# Review of a nanobody against a Streptomyces STAS domain protein

The target was a STAS domain-containing protein from Streptomyces, possibly a single domain of the full protein. Its binding site was a mostly helical surface mixing hydrophobic, polar and charged side chains.

Target sequence: MSLPASAGSTTDVGRLPFSGELDMDSVPGVSARAAELRANGATCLVLDVRHITFADSTAVNLLLQLRQDGPLTLRGPLPEQLFRLLELTGTLPMFEIDETGSTDAA

Starting nanobody, 118 residues: EVQLVESGGGLVQPGGSLRLSCAASDYTFSDYAMGWYRQAPGKGREFVAAILSDGFTTYADSVKGRFTISRDNSKNTVYLQMNSLRAEDTAVYYCAAIDIRDYGGEYWGQGTQVTVSS

Modelled complex:
Amino acid sequence: MSLPASAGSTTDVGRLPFSGELDMDSVPGVSARAAELRANGATCLVLDVRHITFADSTAVNLLLQLRQDGPLTLRGPLPEQLFRLLELTGTLPMFEIDETGSTDAA
Amino acid sequence: EVQLVESGGGLVQPGGSLRLSCAASDYTFSDYAMGWYRQAPGKGREFVAAILSDGFTTYADSVKGRFTISRDNSKNTVYLQMNSLRAEDTAVYYCAAIDIRDYGGEYWGQGTQVTVSS
Repeated sequence: MSLPASAGSTTDVGRLPFSGELDMDSVPGVSARAAELRANGATCLVLDVRHITFADSTAVNLLLQLRQDGPLTLRGPLPEQLFRLLELTGTLPMFEIDETGSTDAA
Repeated sequence: EVQLVESGGGLVQPGGSLRLSCAASDYTFSDYAMGWYRQAPGKGREFVAAILSDGFTTYADSVKGRFTISRDNSKNTVYLQMNSLRAEDTAVYYCAAIDIRDYGGEYWGQGTQVTVSS
């Protein structure tokens, strides 16, 4: 069923692969790609966090901003360091986490 | 190894204020993320507030606007200013320190009791 709303689809998933350190050097690039995906019609973002080797406060800020901007799912499992950071900052419950890969389909 | 000692707990009336302190002994305090957690009778431990080494702060929704976390690295101390206290804030408050670059570095204090009662 097609809706006549300004959005074209209710399940347009924008995927954000990432590997390496998520910090002040890399966050701007991820933020820019997330904004591009949403501007192009993505109604939900899936950020693949499995290969993050380090995250800091700028990473937490990014994740919170992406969640505030719209639906966001983290494709887990979370690397231990990222898990501990989100747990310490109390932000872990704010994120929807896909541990099983149900969102992997293209 | 980090040792943490909380202080500043006590009995206050609803609407009152308390300031908790957590002094860290030894170590490079500035390298640690610091947090406050609380546990009410019969409940699990609950996140209250955290402050990272660069000063980034987060708060549980239930305390935003009422509690303020801060740190003084020259004194190896983190603070929790608690204003507009409510009965539901009654709990043992624990300080925690975590080295976010070292997966095994987590330390907890012994806790300080805060009781909000009319």

Numbering is sequential along each chain and follows no antibody scheme. At the start, the binder's CDR1, CDR2, CDR3 and framework converged on target L88. CDR2 also covered target S57, V60, N61 and T89, while CDR3 reached target F54, Q81 and R84.

All structures were computer models, and the binding effects were predicted from them rather than measured. Each step edited the parent, meaning the best binder so far.

## Step 1: Position 58

The edit was T to Q at position 58 in CDR2, where threonine lay against target T89 and hydrogen-bonded to its backbone. The predicted call: worse, so the parent stayed. The variant could not be placed confidently. Glutamine may have been too long for that close hydrogen bond.

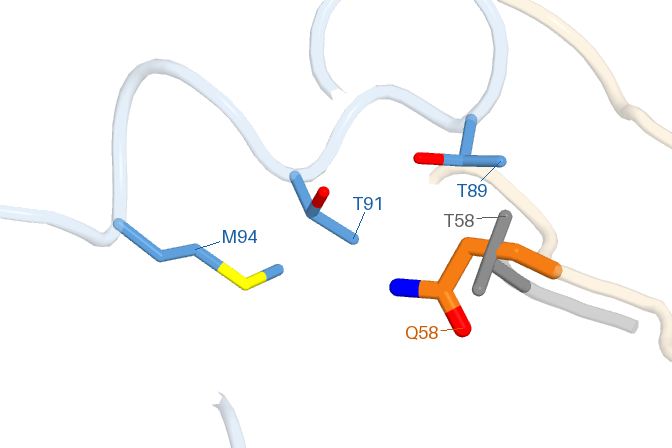
T to Q at position 58 near target T89, T91 and M94, with the old side chain gray, the new one orange and target residues blue. In every panel, a dashed line is a polar contact in that particular model; the text follows the consensus of the predictions, so the two can differ.

## Step 2: Positions 33, 52 and 98

This step combined A to D at position 33, L to Y at 52 and I to S at 98. Binder A33 and I98 had touched target L88, and binder L52 had touched target S57, L85 and T89. The predicted verdict was strongly unfavorable, and the set was dropped. No reliable pose emerged, perhaps because polar groups suited target L88 poorly.

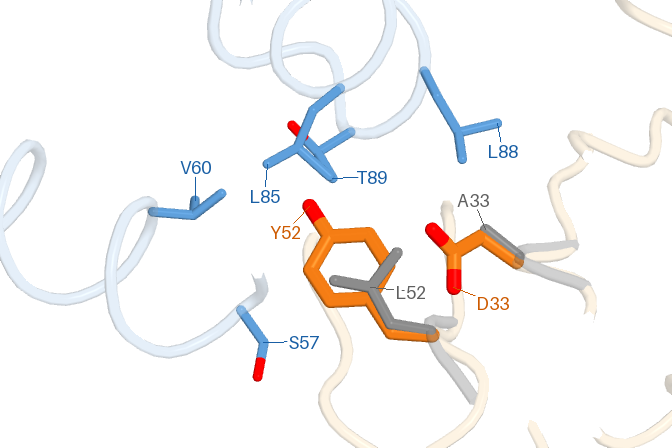
L to Y at 52 and A to D at 33, overlaid on the parent's pose near target S57, L85 and L88.

## Step 3: Positions 33, 56 and 101

The edits were A to V at position 33, F to Q at 56 and R to M at 101. The old residues had met target L88, the S57/V60/N61 patch and F54, respectively. With these edits, the binder was predicted to bind less tightly and was set aside. Its placement was uncertain, and the lost aromatic ring was only one possible cause.

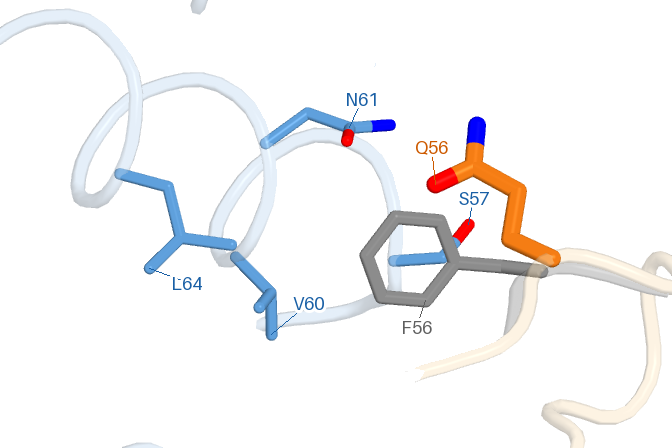
F to Q at 56, overlaid on the parent's pose near target S57, V60 and N61.

## Step 4: Positions 33, 58 and 100

A to P at position 33 came with T to I at 58 and I to V at 100, replacing residues that contacted target L88, T89 and Q81, respectively. The computed call: far worse, with nothing kept. Modelling gave no dependable arrangement. Proline might have distorted CDR1, and isoleucine lacked threonine's hydroxyl.

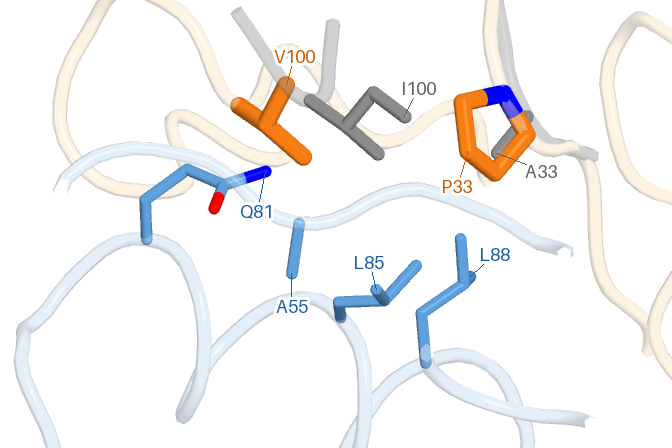
I to V at 100 and A to P at 33, overlaid on the parent's pose near target Q81, L85 and L88.

## Step 5: Position 58

T to S at position 58 removed a methyl group from the residue bonded to target T89's backbone. The predicted verdict was unfavorable, and threonine stayed. The new contacts were unresolved, but a hydroxyl alone seemed insufficient. The methyl may have supplied packing or oriented the hydroxyl.

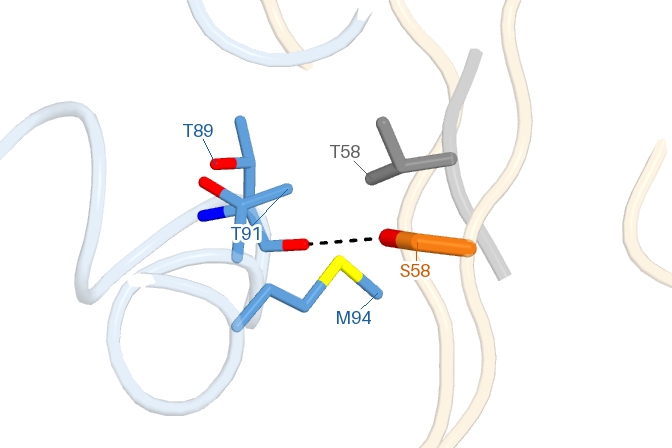
T to S at 58 near target T89, T91 and M94.

## Step 6: Positions 56 and 106

The edits were F to Y at position 56, which covered target S57, V60 and N61, and E to L at 106, which formed a salt bridge with target R84. With both, modelled binding weakened, and neither was retained. Without a trustworthy pose, the added hydroxyl and the removed charge were both plausible causes.

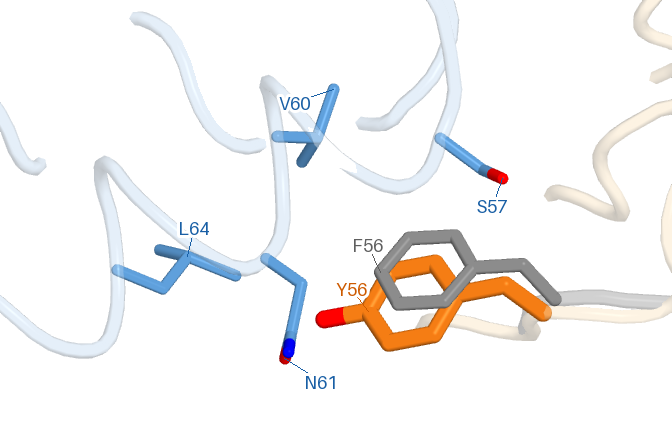
F to Y at 56 near target S57, V60 and N61.

## Step 7: Positions 50 and 103

A to G at position 50 and Y to L at 103 shrank residues resting on target L88 and Q81, respectively. The predicted call: worse, leaving the parent unchanged. The complex was poorly defined, though either edit could have thinned the packing.

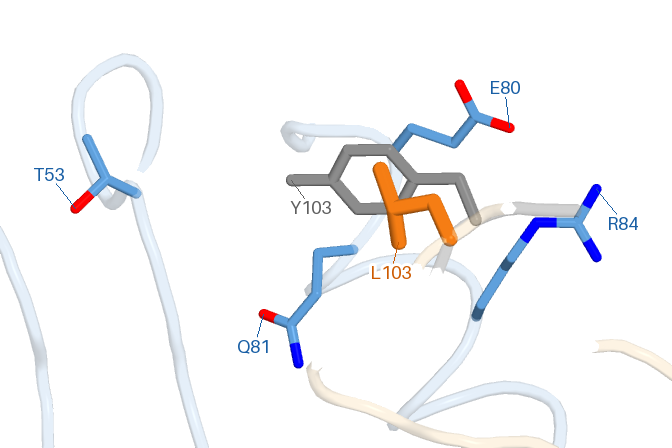
Y to L at 103 near target E80, Q81 and R84.

## Step 8: Positions 33, 58 and 106

This step made A to T at position 33, T to A at 58 and E to R at 106, whose target partners had been L88, T89 and R84. The computed verdict was strongly unfavorable, and all were discarded. No convincing pose resulted. Losing the hydroxyl at 58, or placing a positive charge near target R84, may have contributed.

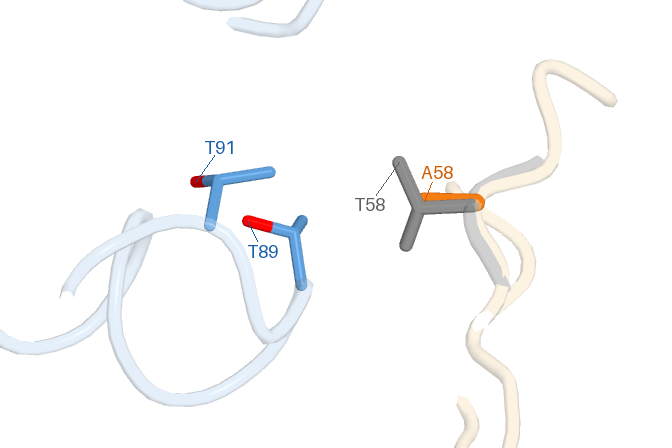
T to A at 58, overlaid on the parent's pose near target T89 and T91.

## Step 9: Position 33

A to Q at position 33 changed only the CDR1 residue touching target L88. With glutamine, the binder was predicted to bind much less tightly, so alanine remained. The geometry was uncertain, but a polar amide probably fitted badly beside the target's leucine.

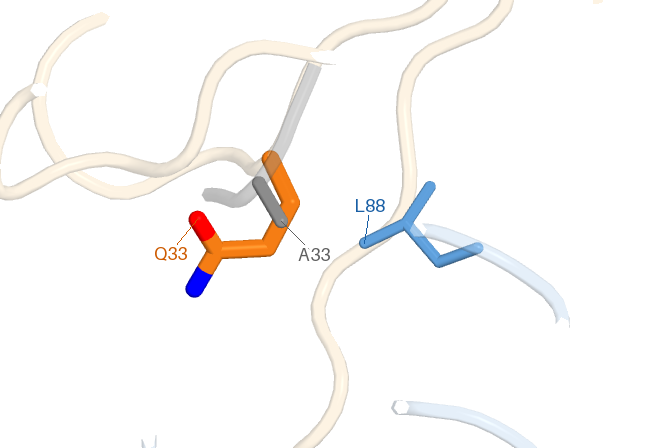
A to Q at 33 near target L88.

## Step 10: Position 33

A to M at position 33 altered the same contact with target L88. The predicted call: about the same, and the parent stayed. Methionine still touched that leucine, while binder L52 lost contact with target T89. Because methionine and glutamine are similar in length, polarity explained step 9 better than size did.

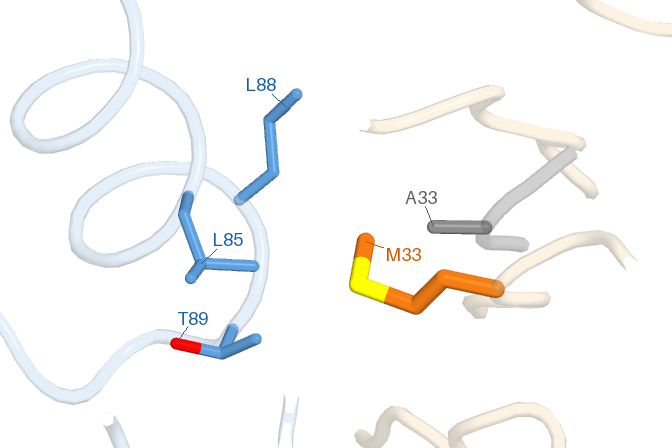
A to M at 33 near target L85, L88 and T89.

## Step 11: Positions 52 and 56

L to G at position 52 and F to L at 56 changed CDR2 residues that together covered target S57, V60, N61, L85 and T89. Looking at the pair, the predicted verdict was strongly unfavorable, and it was dropped. The binder found no clear placement, plausibly because too much hydrophobic surface was gone.

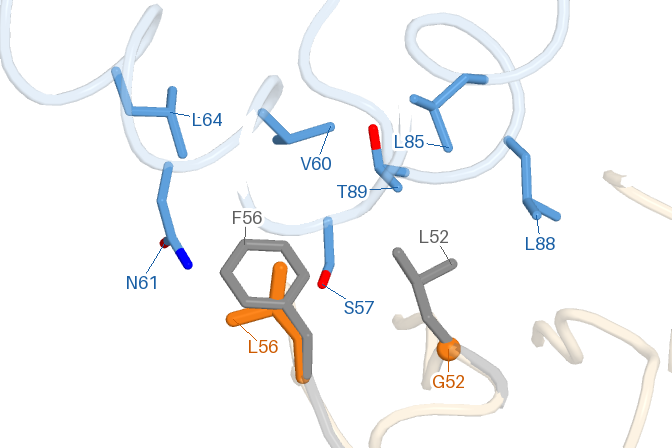
F to L at 56 and L to G at 52, overlaid on the parent's pose near target S57, V60 and L85.

## Step 12: Positions 98, 100 and 101

CDR3 received I to E at position 98, I to S at 100 and R to Y at 101. The originals had contacted target L88, Q81 and F54, respectively. With these edits, expected binding weakened, and none was kept. The new contacts were unclear, though a charge near target L88 could have been costly.

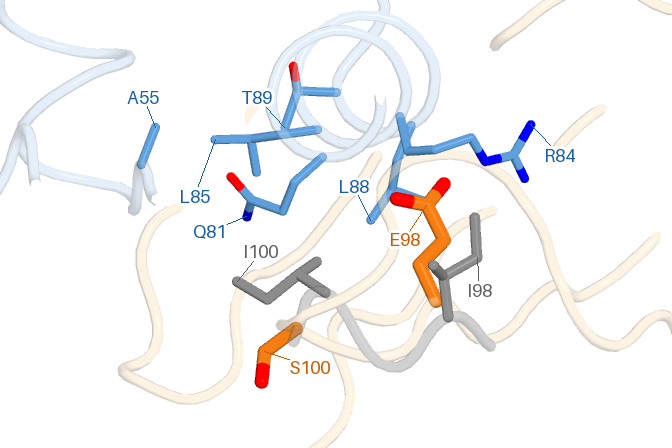
I to S at 100 and I to E at 98, overlaid on the parent's pose near target Q81, L85 and L88.

## Step 13: Positions 50, 56 and 106

A to E at position 50 joined F to L at 56 and E to R at 106. These positions had met target L88, the S57/V60/N61 patch and R84. The computed call: far worse, so the parent stood. No pose was reliable. A buried charge, reduced packing or repulsion from target R84 might each have mattered.

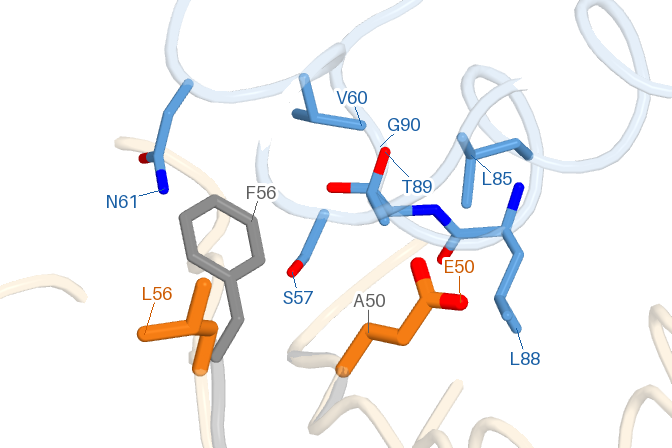
F to L at 56 and A to E at 50, overlaid on the parent's pose near target V60, L88 and T89.

## Step 14: Position 52

L to R at position 52 replaced the side chain lying against target S57, L85 and T89. The predicted verdict was unfavorable, and arginine was rejected. Its contacts could not be established, but its charge probably suited this partly hydrophobic patch poorly.

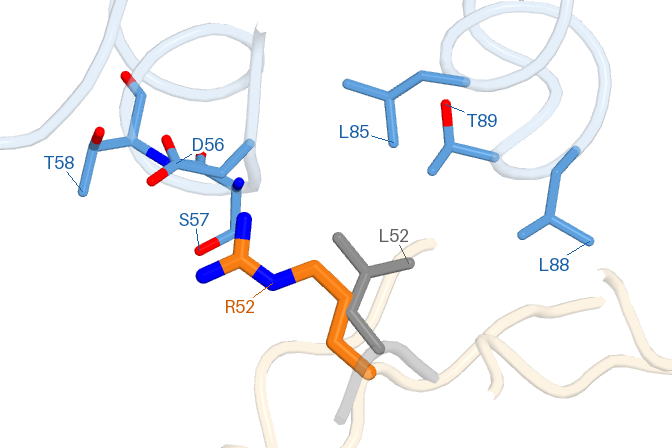
L to R at 52, overlaid on the parent's pose near target S57, L85 and T89.

## Step 15: Position 106

E to L at position 106 removed the salt-bridge partner of target R84. With this edit alone, the binder was predicted to bind less tightly, and the parent stayed. The pose was uncertain. Leucine may have offered too little in exchange for the charge pair.

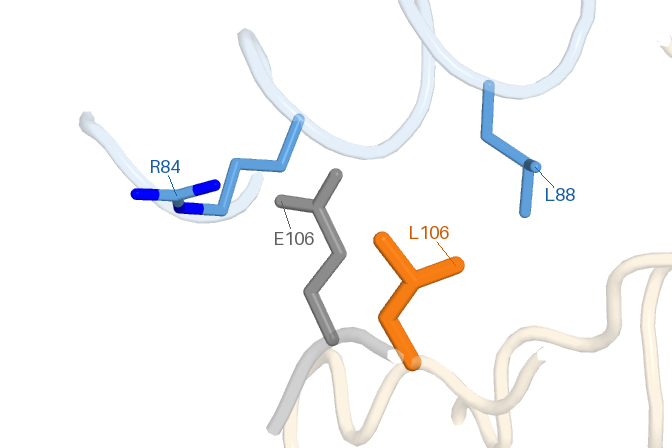
E to L at 106 near target R84 and L88.

## Step 16: Positions 52, 58 and 103

The edits were L to K at position 52, T to I at 58 and Y to W at 103. Between them, the old residues had touched target S57, L85, T89 and Q81. The predicted call: far worse, and none went forward. No dependable complex emerged to distinguish the effects of added charge, a lost hydroxyl and a larger ring.

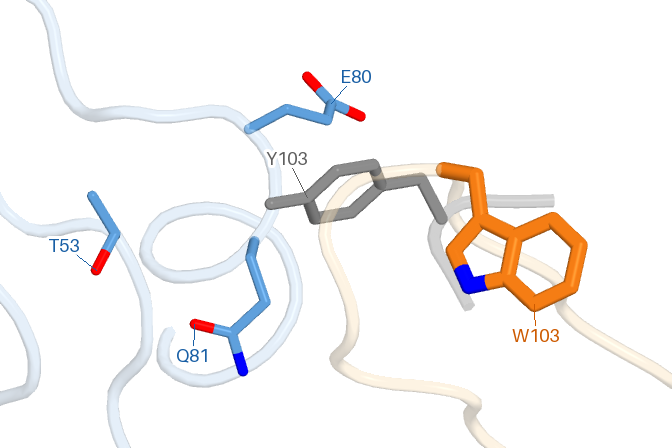
Y to W at 103, overlaid on the parent's pose near target T53, E80 and Q81.

## Step 17: Positions 52, 104 and 106

This step combined L to F at position 52, G to S at 104 and E to I at 106. Binder L52 had touched target S57, L85 and T89, binder G104 had no stable contact, and binder E106 had paired with target R84. The predicted verdict was favorable, and the variant became the parent.

Binder F52 kept leucine's partners, and S104 made no lasting contact. Binder I106 gave up the salt bridge and settled against target L88, while binder Y103 gained contact with target R84. Fuller hydrophobic packing may have outweighed the lost charge pair, but no edit could be credited alone.

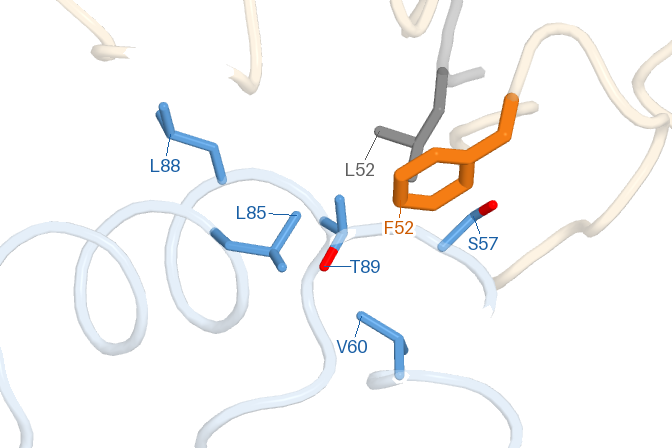
L to F at 52 near target S57, L85 and T89.

## Step 18: Position 99

D to N at position 99 neutralized a CDR3 residue with no consistent target contact. With it, the binder was predicted to bind much more tightly, and the edit was carried forward.

Asparagine made no stable contact either. Binder F47 and Y103 gained contacts with target L88 and E80, respectively, while binder T58 and I100 lost those with target T91 and L85. These shifts did not explain so large a gain. Removing the charge may have changed the loop's shape or electrostatics.

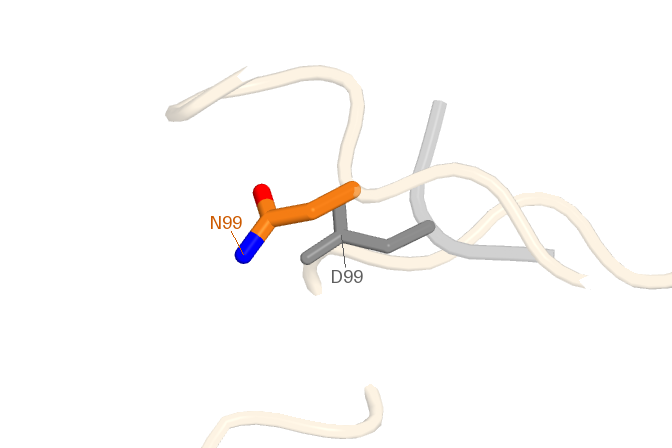
D to N at 99, with no target residue close enough to be drawn.

## Step 19: Positions 98 and 105

I to L at position 98 came with G to T at 105. The isoleucine had rested on target R84 and L88, and the glycine had no regular partner. The predicted call: better, and both edits were kept.

Binder L98 added target L85 to its contacts, while binder T105 only grazed target R84. The backbones of binder Y103 and S104 gained hydrogen bonds to that arginine. Binder I100 regained target L85, and binder F47 lost target L88. The pair may have seated CDR3 more snugly against the helix.

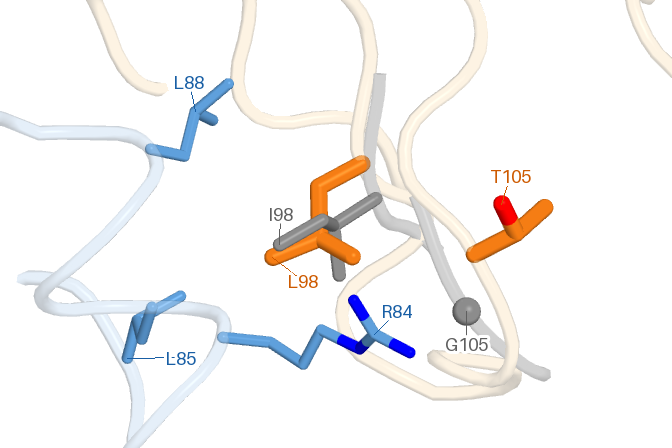
I to L at 98 and G to T at 105 near target R84, L85 and L88.

## The resulting design

The best design came from step 19 and was predicted to bind far better than the start. It carried L to F at position 52, I to L at 98, D to N at 99, G to S at 104, G to T at 105 and E to I at 106.

Final sequence: EVQLVESGGGLVQPGGSLRLSCAASDYTFSDYAMGWYRQAPGKGREFVAAIFSDGFTTYADSVKGRFTISRDNSKNTVYLQMNSLRAEDTAVYYCAALNIRDYSTIYWGQGTQVTVSS

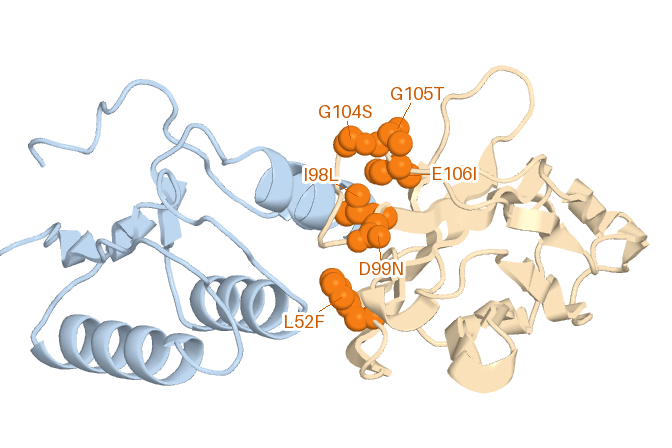
The final complex, with the target pale blue, the binder pale orange and side chains that differ from the start as orange spheres.

## What the predictions favor

The predictions favored hydrophobic cover over target L85 and L88, supplied by binder F52, L98, I100 and I106. They also favored keeping phenylalanine at binder position 56, over target S57, V60 and N61, although it was never edited alone. At position 58, threonine bonded to target T89's backbone and outperformed both serine and glutamine.

Hydrogen bonds surrounded this packing. Binder Y37 reached the backbone of target E87 and L88, and binder D54 reached target S57, though neither was varied. The CDR3 backbone engaged target Q81 and R84, so the best model needed no salt bridge from position 106. The clearest single gain came from neutral asparagine in place of aspartate at binder position 99, outside the direct contacts.

The predictions argued against glutamine at binder position 33, where alanine or methionine served, against arginine at 52, and against leucine alone at 106. Combined edits suggested, less firmly, avoiding new charges beside target L88, smaller side chains at binder positions 52 and 56, and a positive charge facing target R84.